# Minibinder mutants against tetratricopeptide repeat protein 24-like

The target is tetratricopeptide repeat protein 24-like from Eupercaria, possibly a single domain of it.

Target sequence: MASDASPSGDGEVKVRRRSEERRSEERRSEERRSEERKEVQEAGIEELTSAGHRALQEGRTEDALTCFNHALKAAGQLQDSRVLRACSFNLGAAYVEAGRPQKGLDLLRLAQSGPKADRLPDLQFNLALAHNELGQNQQAAAYFLQAAQLYRSQGDGGSEGDACMELSRCYSRVQVRTGTRNRT

Starting binder: MSRWSSSSSLRSRAERLIRFFILESGFFRRSSSSSEEDEEENKEEAERLRRVLKENGLLDDDDDE

Modelled complex:
Amino acid sequence: MASDASPSGDGEVKVRRRSEERRSEERRSEERRSEERKEVQEAGIEELTSAGHRALQEGRTEDALTCFNHALKAAGQLQDSRVLRACSFNLGAAYVEAGRPQKGLDLLRLAQSGPKADRLPDLQFNLALAHNELGQNQQAAAYFLQAAQLYRSQGDGGSEGDACMELSRCYSRVQVRTGTRNRT
Amino acid sequence: MSRWSSSSSLRSRAERLIRFFILESGFFRRSSSSSEEDEEENKEEAERLRRVLKENGLLDDDDDE
């Protein structure tokens, strides 16, 4: 009768099992820390976004651009496409307000690439403003109409009125250029 | 009275843009997907968007300043 139990066989199984449990705990711990960092970064983006919004309300457009640029940079480090699109939307709107509509349009188009973007009347309105500032009256009118229809369906009559007013201005410019009755 | 409503039409673009500013905490909560595949897809899309932003000079940073 020989008991030739390898002394390391059982010990290696236990060490490997503890090692797997340790790696699992480390993974969970790292996931928790990653989520906490993301929440802190998101809160920072919210603060920058709020500051940019306040600057726009106060007519400080360059300060708003600075805030929204910082928010966009932070969103890039966050690696979250939804946050990136949202920050691109705000920065794009601020560029249009600053009289830089092409840069605004490029940023708004990135926001437009997201899911359900065609159901956001504020995005359609800002796209329309950008096109309007670029002198692209037919494109601006299409977006203002789209915005007005969405605002109406959402019960926002004030914003619908704004969109309809801008739409009317666009139609007036288009009809002047076609000049259908000025020859007779 | 007036064919154009100057008080209405003189509302600043900032007042219109302020209504368009919707990055509040509810937005982040809607993106609380727990799927690892969804999270990886989101990171890949974020990298693509970041690259597009940089290539078009819309995300000023870093590069060769």

All structures and outcomes here are computational predictions, not experimental measurements.

## Leu17Ile, Phe21Asn and Leu49Met

In the binder's second strand, Leu17 grazes target Asn126 and Leu129, and Phe21 rests on target Thr49 and Asn90. Binder Leu49, in the helix, meets target Ser81, Leu84 and Arg85.

The mutant roughly matches the starting design, which remains the incumbent. Ile17 reaches target Leu56 and Glu97, and Met49 adds target Leu110, but Asn21 has no stable partner. Gains and losses may cancel.

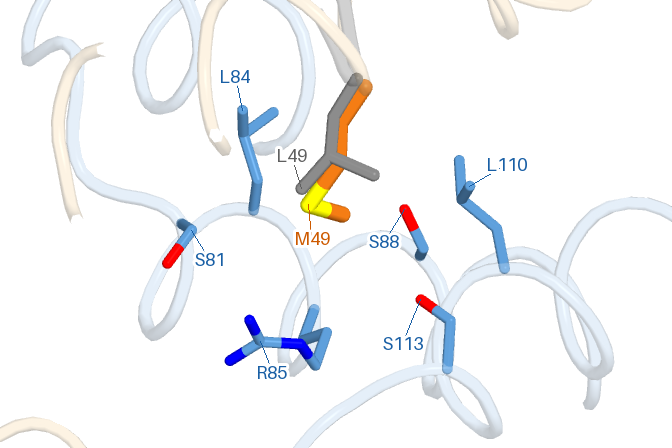
Leu49Met near target Ser81, Leu84, Arg85 and Leu110, with the old side chain gray, the new one orange and target residues blue. These views use one predicted model apiece and draw its polar contacts as dashes; a bond that most other predictions lack is treated as absent in the text.

## Asp61Asn

Binder loop residue Asp61 only brushes target Lys73. Performance is essentially unchanged, and the incumbent stays. Asn61 makes no lasting contact, suggesting that this peripheral charge matters little.

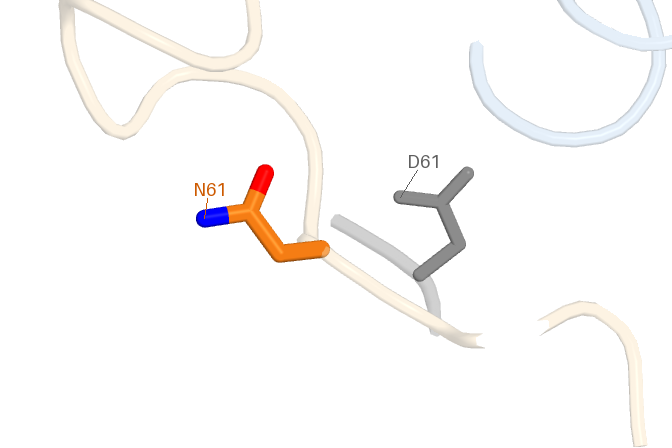
Asp61Asn, with the old binder overlaid on the new pose and no target residue near enough to draw.

## Phe20Met, Leu23Gly and Leu53Glu

Binder Phe20 lies against target Asp122, loop residue Leu23 against target Thr49 and Ala86, and helix residue Leu53 against target Leu72 and Leu110.

This mutant underperforms severely in silico and is discarded. No reliable binding pose emerges. Deleting one hydrophobic side chain and placing a charge between leucines are both plausible causes, but the three mutations cannot be separated.

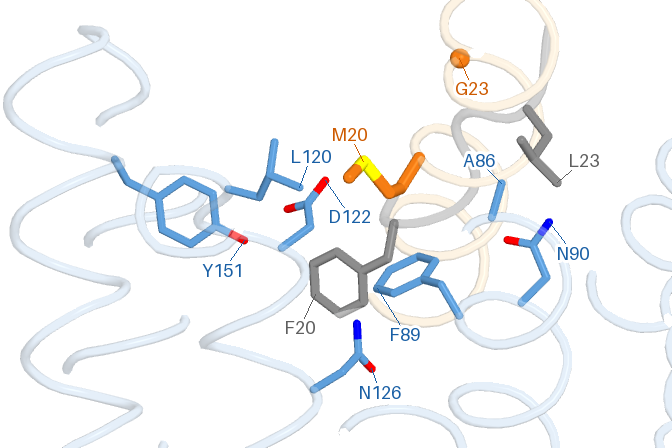
Phe20Met and Leu23Gly, with target residues including Ala86, Asn90 and Asp122.

## Ala14Asn

Ala14, in the binder's first strand, contacts target Leu56. The mutant outperforms the incumbent in silico and replaces it.

Asn14 has no steady partner here. Binder Phe27 gains a backbone hydrogen bond to target Arg82, and binder Arg30 approaches that like charge. Both changes also accompany the neutral Asp61Asn, so they do not explain the improvement.

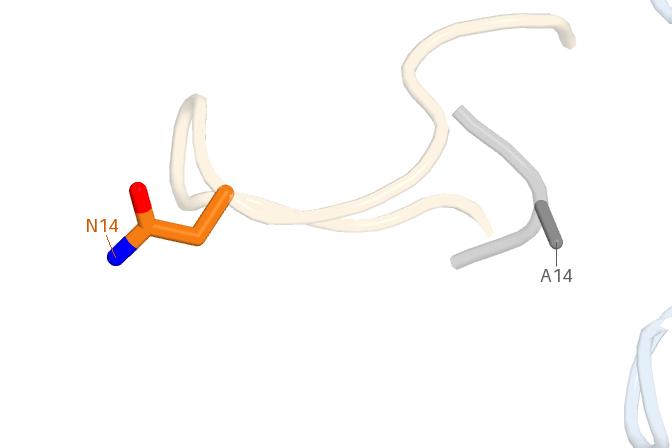
Ala14Asn, with the old binder overlaid on the new pose and no target residue within drawing range.

## Phe20Glu and Ile22Leu

In the new incumbent, binder Phe20 sits among target His53, Leu56, Phe68, Asn90, Ala93 and Ala94. Binder loop residue Ile22 skims target His53.

The pair underperforms in silico and is dropped. The pose shifts, Leu22 meets target Val83 and Ala86, and Glu20 holds no contact. A carboxylate probably suits the largely nonpolar pocket poorly, although Leu22 may contribute.

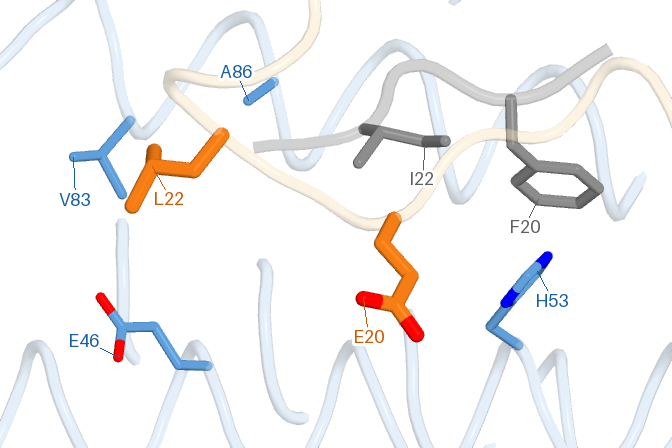
Phe20Glu and Ile22Leu, with the old binder overlaid on the new pose, beside target Glu46, His53, Val83 and Ala86.

## Phe21Ala and Lys43Leu

Binder Phe21 now contacts target Ala86 and Phe89, with backbone hydrogen bonds to target His53 and Asn90. Lys43, in the binder helix, grazes target Gln79.

The incumbent stays, as the mutant underperforms in silico. Ala21 retains only Phe89 and Asn90, Leu43 settles against Gln79, and binder Asn42 loses its hydrogen bond to target Asp80. Losing the ring may matter in this pose, though the earlier mutant containing Phe21Asn was tolerated.

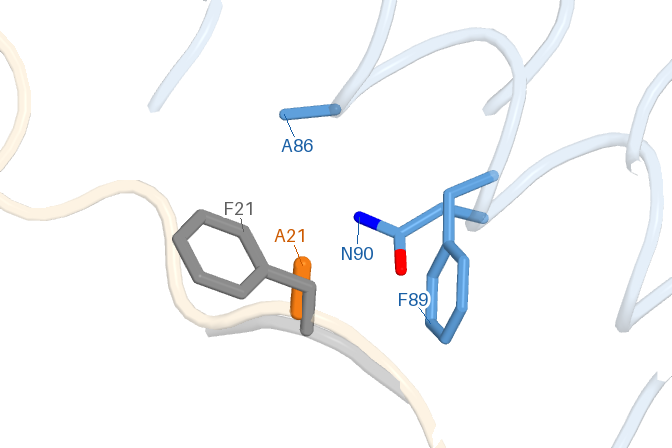
Phe21Ala beside target Ala86, Phe89 and Asn90.

## Leu17Gly and Leu58Phe

Binder Leu17 now touches target Phe125 and Glu166, while Leu58, in the loop after the helix, touches target Lys103 and Leu107.

Together the mutations outperform the incumbent in silico, and both carry forward. Gly17 only skims Phe125, and Phe58 covers target Asp106 and Leu107. Binder Trp4 gains target Arg85 and Ala86. Less bulk at 17 may let the binder reseat, or the ring may cover its site better.

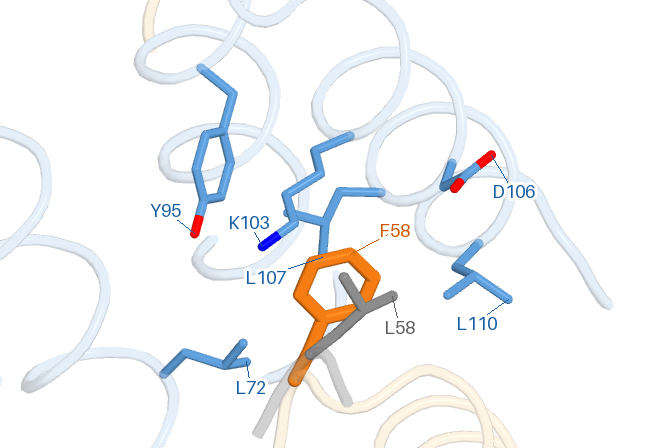
Leu58Phe with target residues including Lys103, Asp106, Leu107 and Leu110.

## Arg19Leu and Phe28Leu

Arg19, in the binder's second strand, forms salt bridges with target Asp122 and Asp162, hydrogen-bonds to target Tyr151 and Ser159, and lies against target Phe125. Binder loop residue Phe28 contacts target Glu42, Ile45 and Val83.

In silico, this mutant underperforms and is set aside. Leu19 keeps a backbone hydrogen bond to target Asn126 and adds target Phe89, but cannot supply arginine's polar side-chain bonds. Leu28 loses Ile45. Either loss could be responsible.

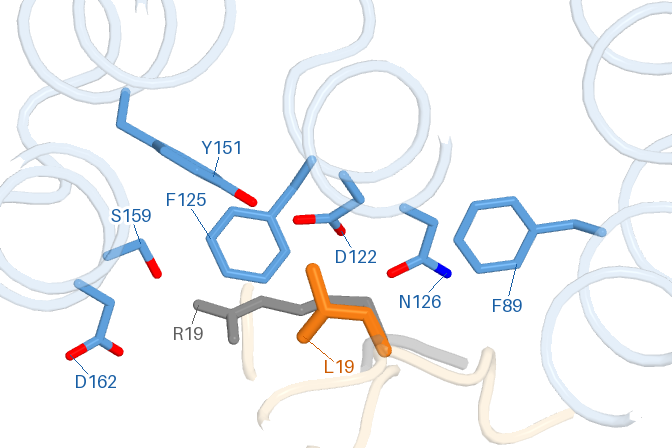
Arg19Leu among target Asp122, Phe125, Tyr151, Ser159 and Asp162.

## Arg13Ile, Ser25Arg and Arg50Lys

Binder Arg13 (first strand) and Ser25 (loop) lightly touch target Gln57 and Glu46, respectively. Binder Arg50, in the helix, hydrogen-bonds to the backbone of target Gly76.

The triple mutant becomes the incumbent, outperforming its predecessor in silico. Ile13 and Arg25 remain marginal, whereas Lys50 bonds to the backbones of target Gly76 and Leu78 and contacts target Leu84. Lysine may fit this helix end better, but its effect is not isolated.

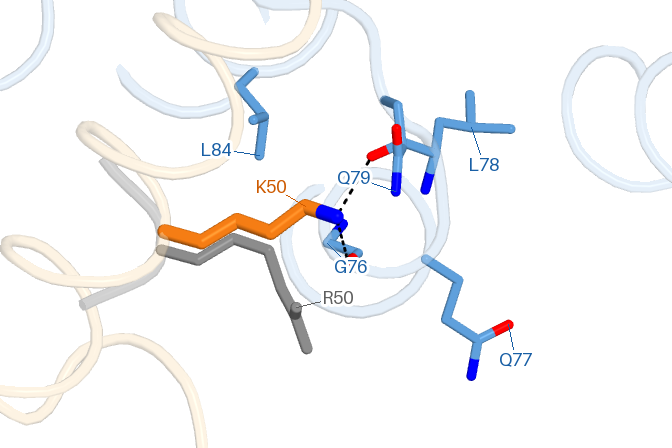
Arg50Lys near target Gly76, Leu78 and Leu84.

## Phe27Leu

Binder loop residue Phe27 covers target Arg82, Val83 and Ala86, and its backbone bonds to Arg82. The mutant performs about level with the incumbent and is not adopted. Leu27 keeps none of these contacts, which suggests they are dispensable.

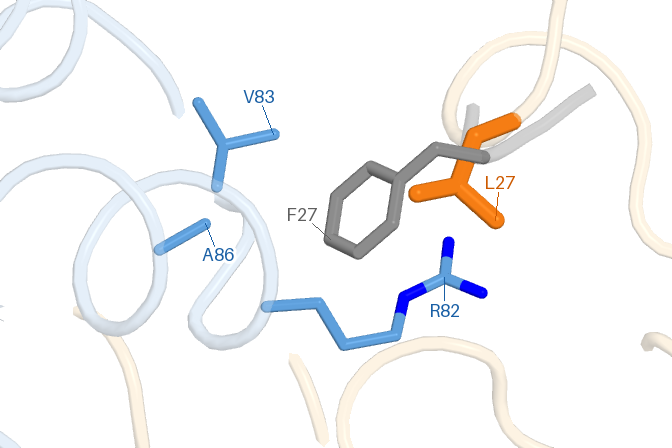
Phe27Leu beside target Arg82, Val83 and Ala86.

## Ile13Arg, Phe27Leu and Ala46Leu

Binder Ile13 grazes target Ser159, Phe27 sits as before, and helix residue Ala46 nestles against target Gln79, Asp80 and Ser81.

The combination underperforms in silico, leaving the incumbent in place. Arg13 bonds to the backbones of target Leu56 and Gln57, Leu27 disengages, and Leu46 loses Asp80. Binder Trp4 also loses contacts. Since Phe27Leu alone is neutral, crowding at 46 or the reversion at 13 is the likelier cause.

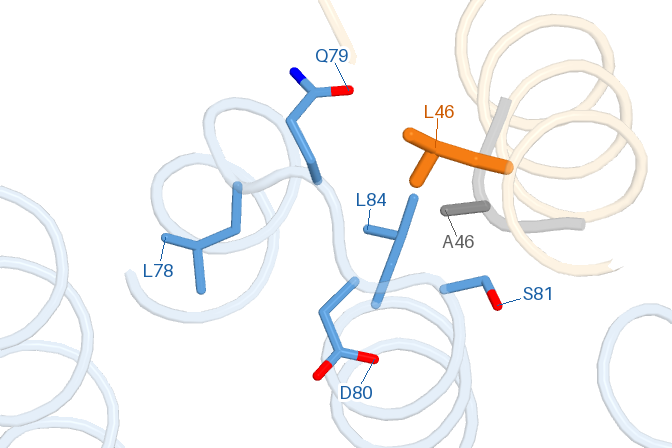
Ala46Leu beside target Gln79, Asp80 and Ser81.

## Arg19Ala, Phe27Leu and Arg30Ser

Binder Arg19 holds its polar network, while Phe27 contacts target Arg82 and binder loop residue Arg30 brushes it.

The mutant underperforms in silico and is not kept. Ala19 retains only its contact with target Asp122 and backbone bond to target Asn126, and Leu27 and Ser30 have no stable partners. As with Arg19Leu, the missing salt bridges are the leading suspect.

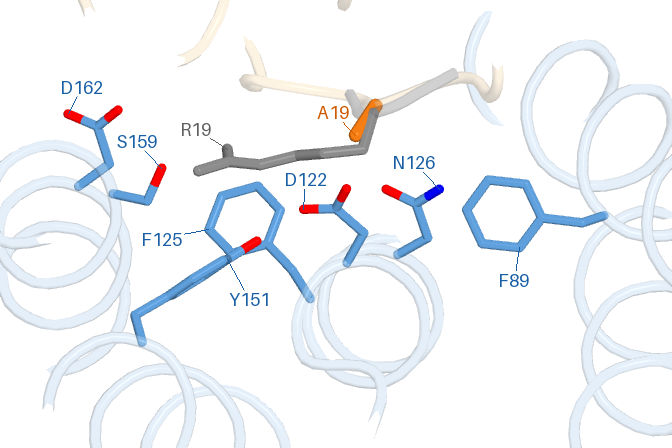
Arg19Ala with target residues including Asp122, Asn126 and Asp162.

## Arg3Gln, Phe28Tyr and Phe58Ile

All three binder positions lie in loops. Arg3 skims target Arg82 and Asp118, Phe28 contacts target Glu42, Ile45 and Val83, and Phe58 spans target Asp106, Leu107 and Leu110.

Underperforming in silico, this mutant leaves the incumbent unchanged. Gln3 makes no steady contact, Tyr28 keeps only Val83, and Ile58 only Leu107. Reduced packing at either former phenylalanine could account for the decline.

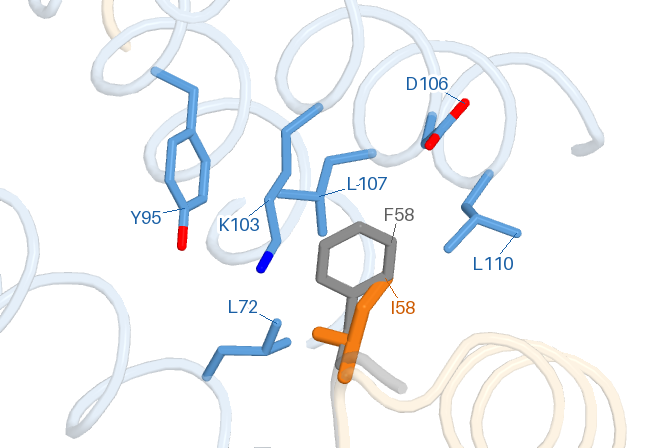
Phe58Ile near target Asp106, Leu107 and Leu110.

## Ser12Thr

Ser12, in the binder's first strand, just reaches target His53. The result is effectively a tie, so the incumbent stands. Thr12 is equally marginal, and its extra methyl group apparently adds little.

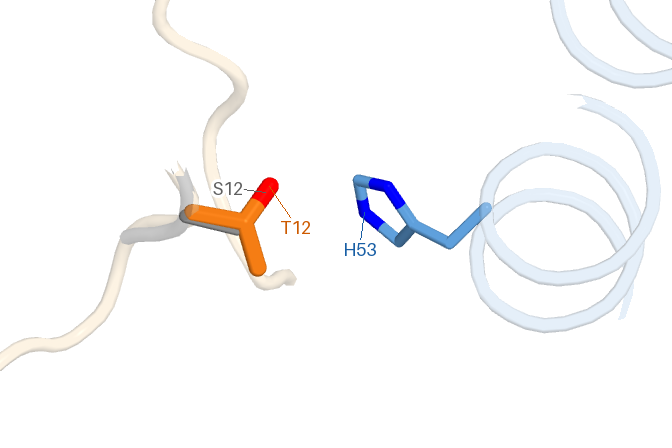
Ser12Thr beside target His53.

## Gly17Leu

Binder Gly17 lies lightly against target Phe125, Asn126 and Leu129. Restoring leucine underperforms in silico, and glycine is retained.

Leu17 regains target Phe125 and Glu166, but binder Trp4 loses target Arg82, Arg85 and Phe89. This single mutation supports a benefit from glycine, possibly because it allows better seating elsewhere.

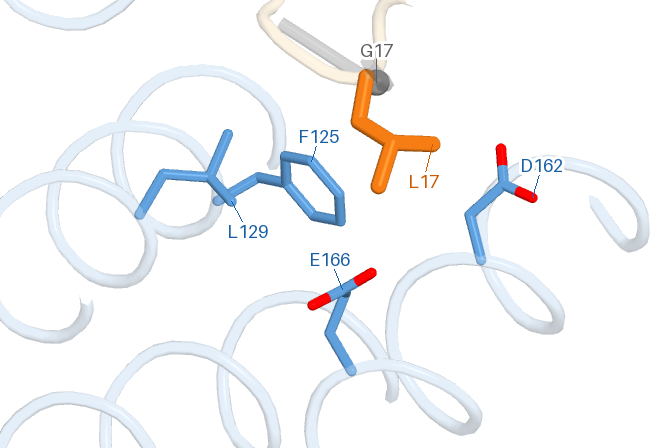
Gly17Leu near target Phe125, Leu129, Asp162 and Glu166.

## Final design and target preferences

The best design carries Arg13Ile, Ala14Asn, Leu17Gly, Ser25Arg, Arg50Lys and Leu58Phe. It far outperforms the start in silico and has a confidently predicted interface.

Final binder: MSRWSSSSSLRSINERGIRFFILERGFFRRSSSSSEEDEEENKEEAERLKRVLKENGFLDDDDDE

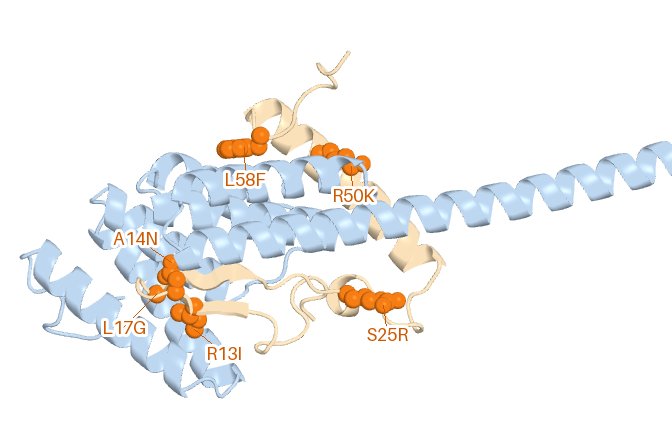
The final complex, with the target pale blue, the binder pale orange and side chains that differ from the start as orange spheres.

Single mutations show that the predictions favor glycine over leucine at binder position 17, and asparagine over alanine at 14, where Asn14 ultimately hydrogen-bonds to target Glu97. Small changes at binder positions 12, 27 and 61 are tolerated.

The remaining preferences are inferred from contacts and combined mutations. On the binder's second strand, the predictions favor Arg19 against target Asp122 and Asp162, and aromatic rings at 20, in the pocket lined by target Leu56 and Phe68, and at 21, beside target Phe89. Along the binder helix, they favor a small residue at 46, lysine at 50 near the backbone of target Gly76, and leucine at 53 against target Leu72 and Leu110. In the binder loops, hydrophobic Trp4, Leu23, Phe28 and Phe58 supply further packing.

The predictions argue against acidic side chains at binder positions 20 and 53, removing the charge at 19, and adding bulk at 17 or 46.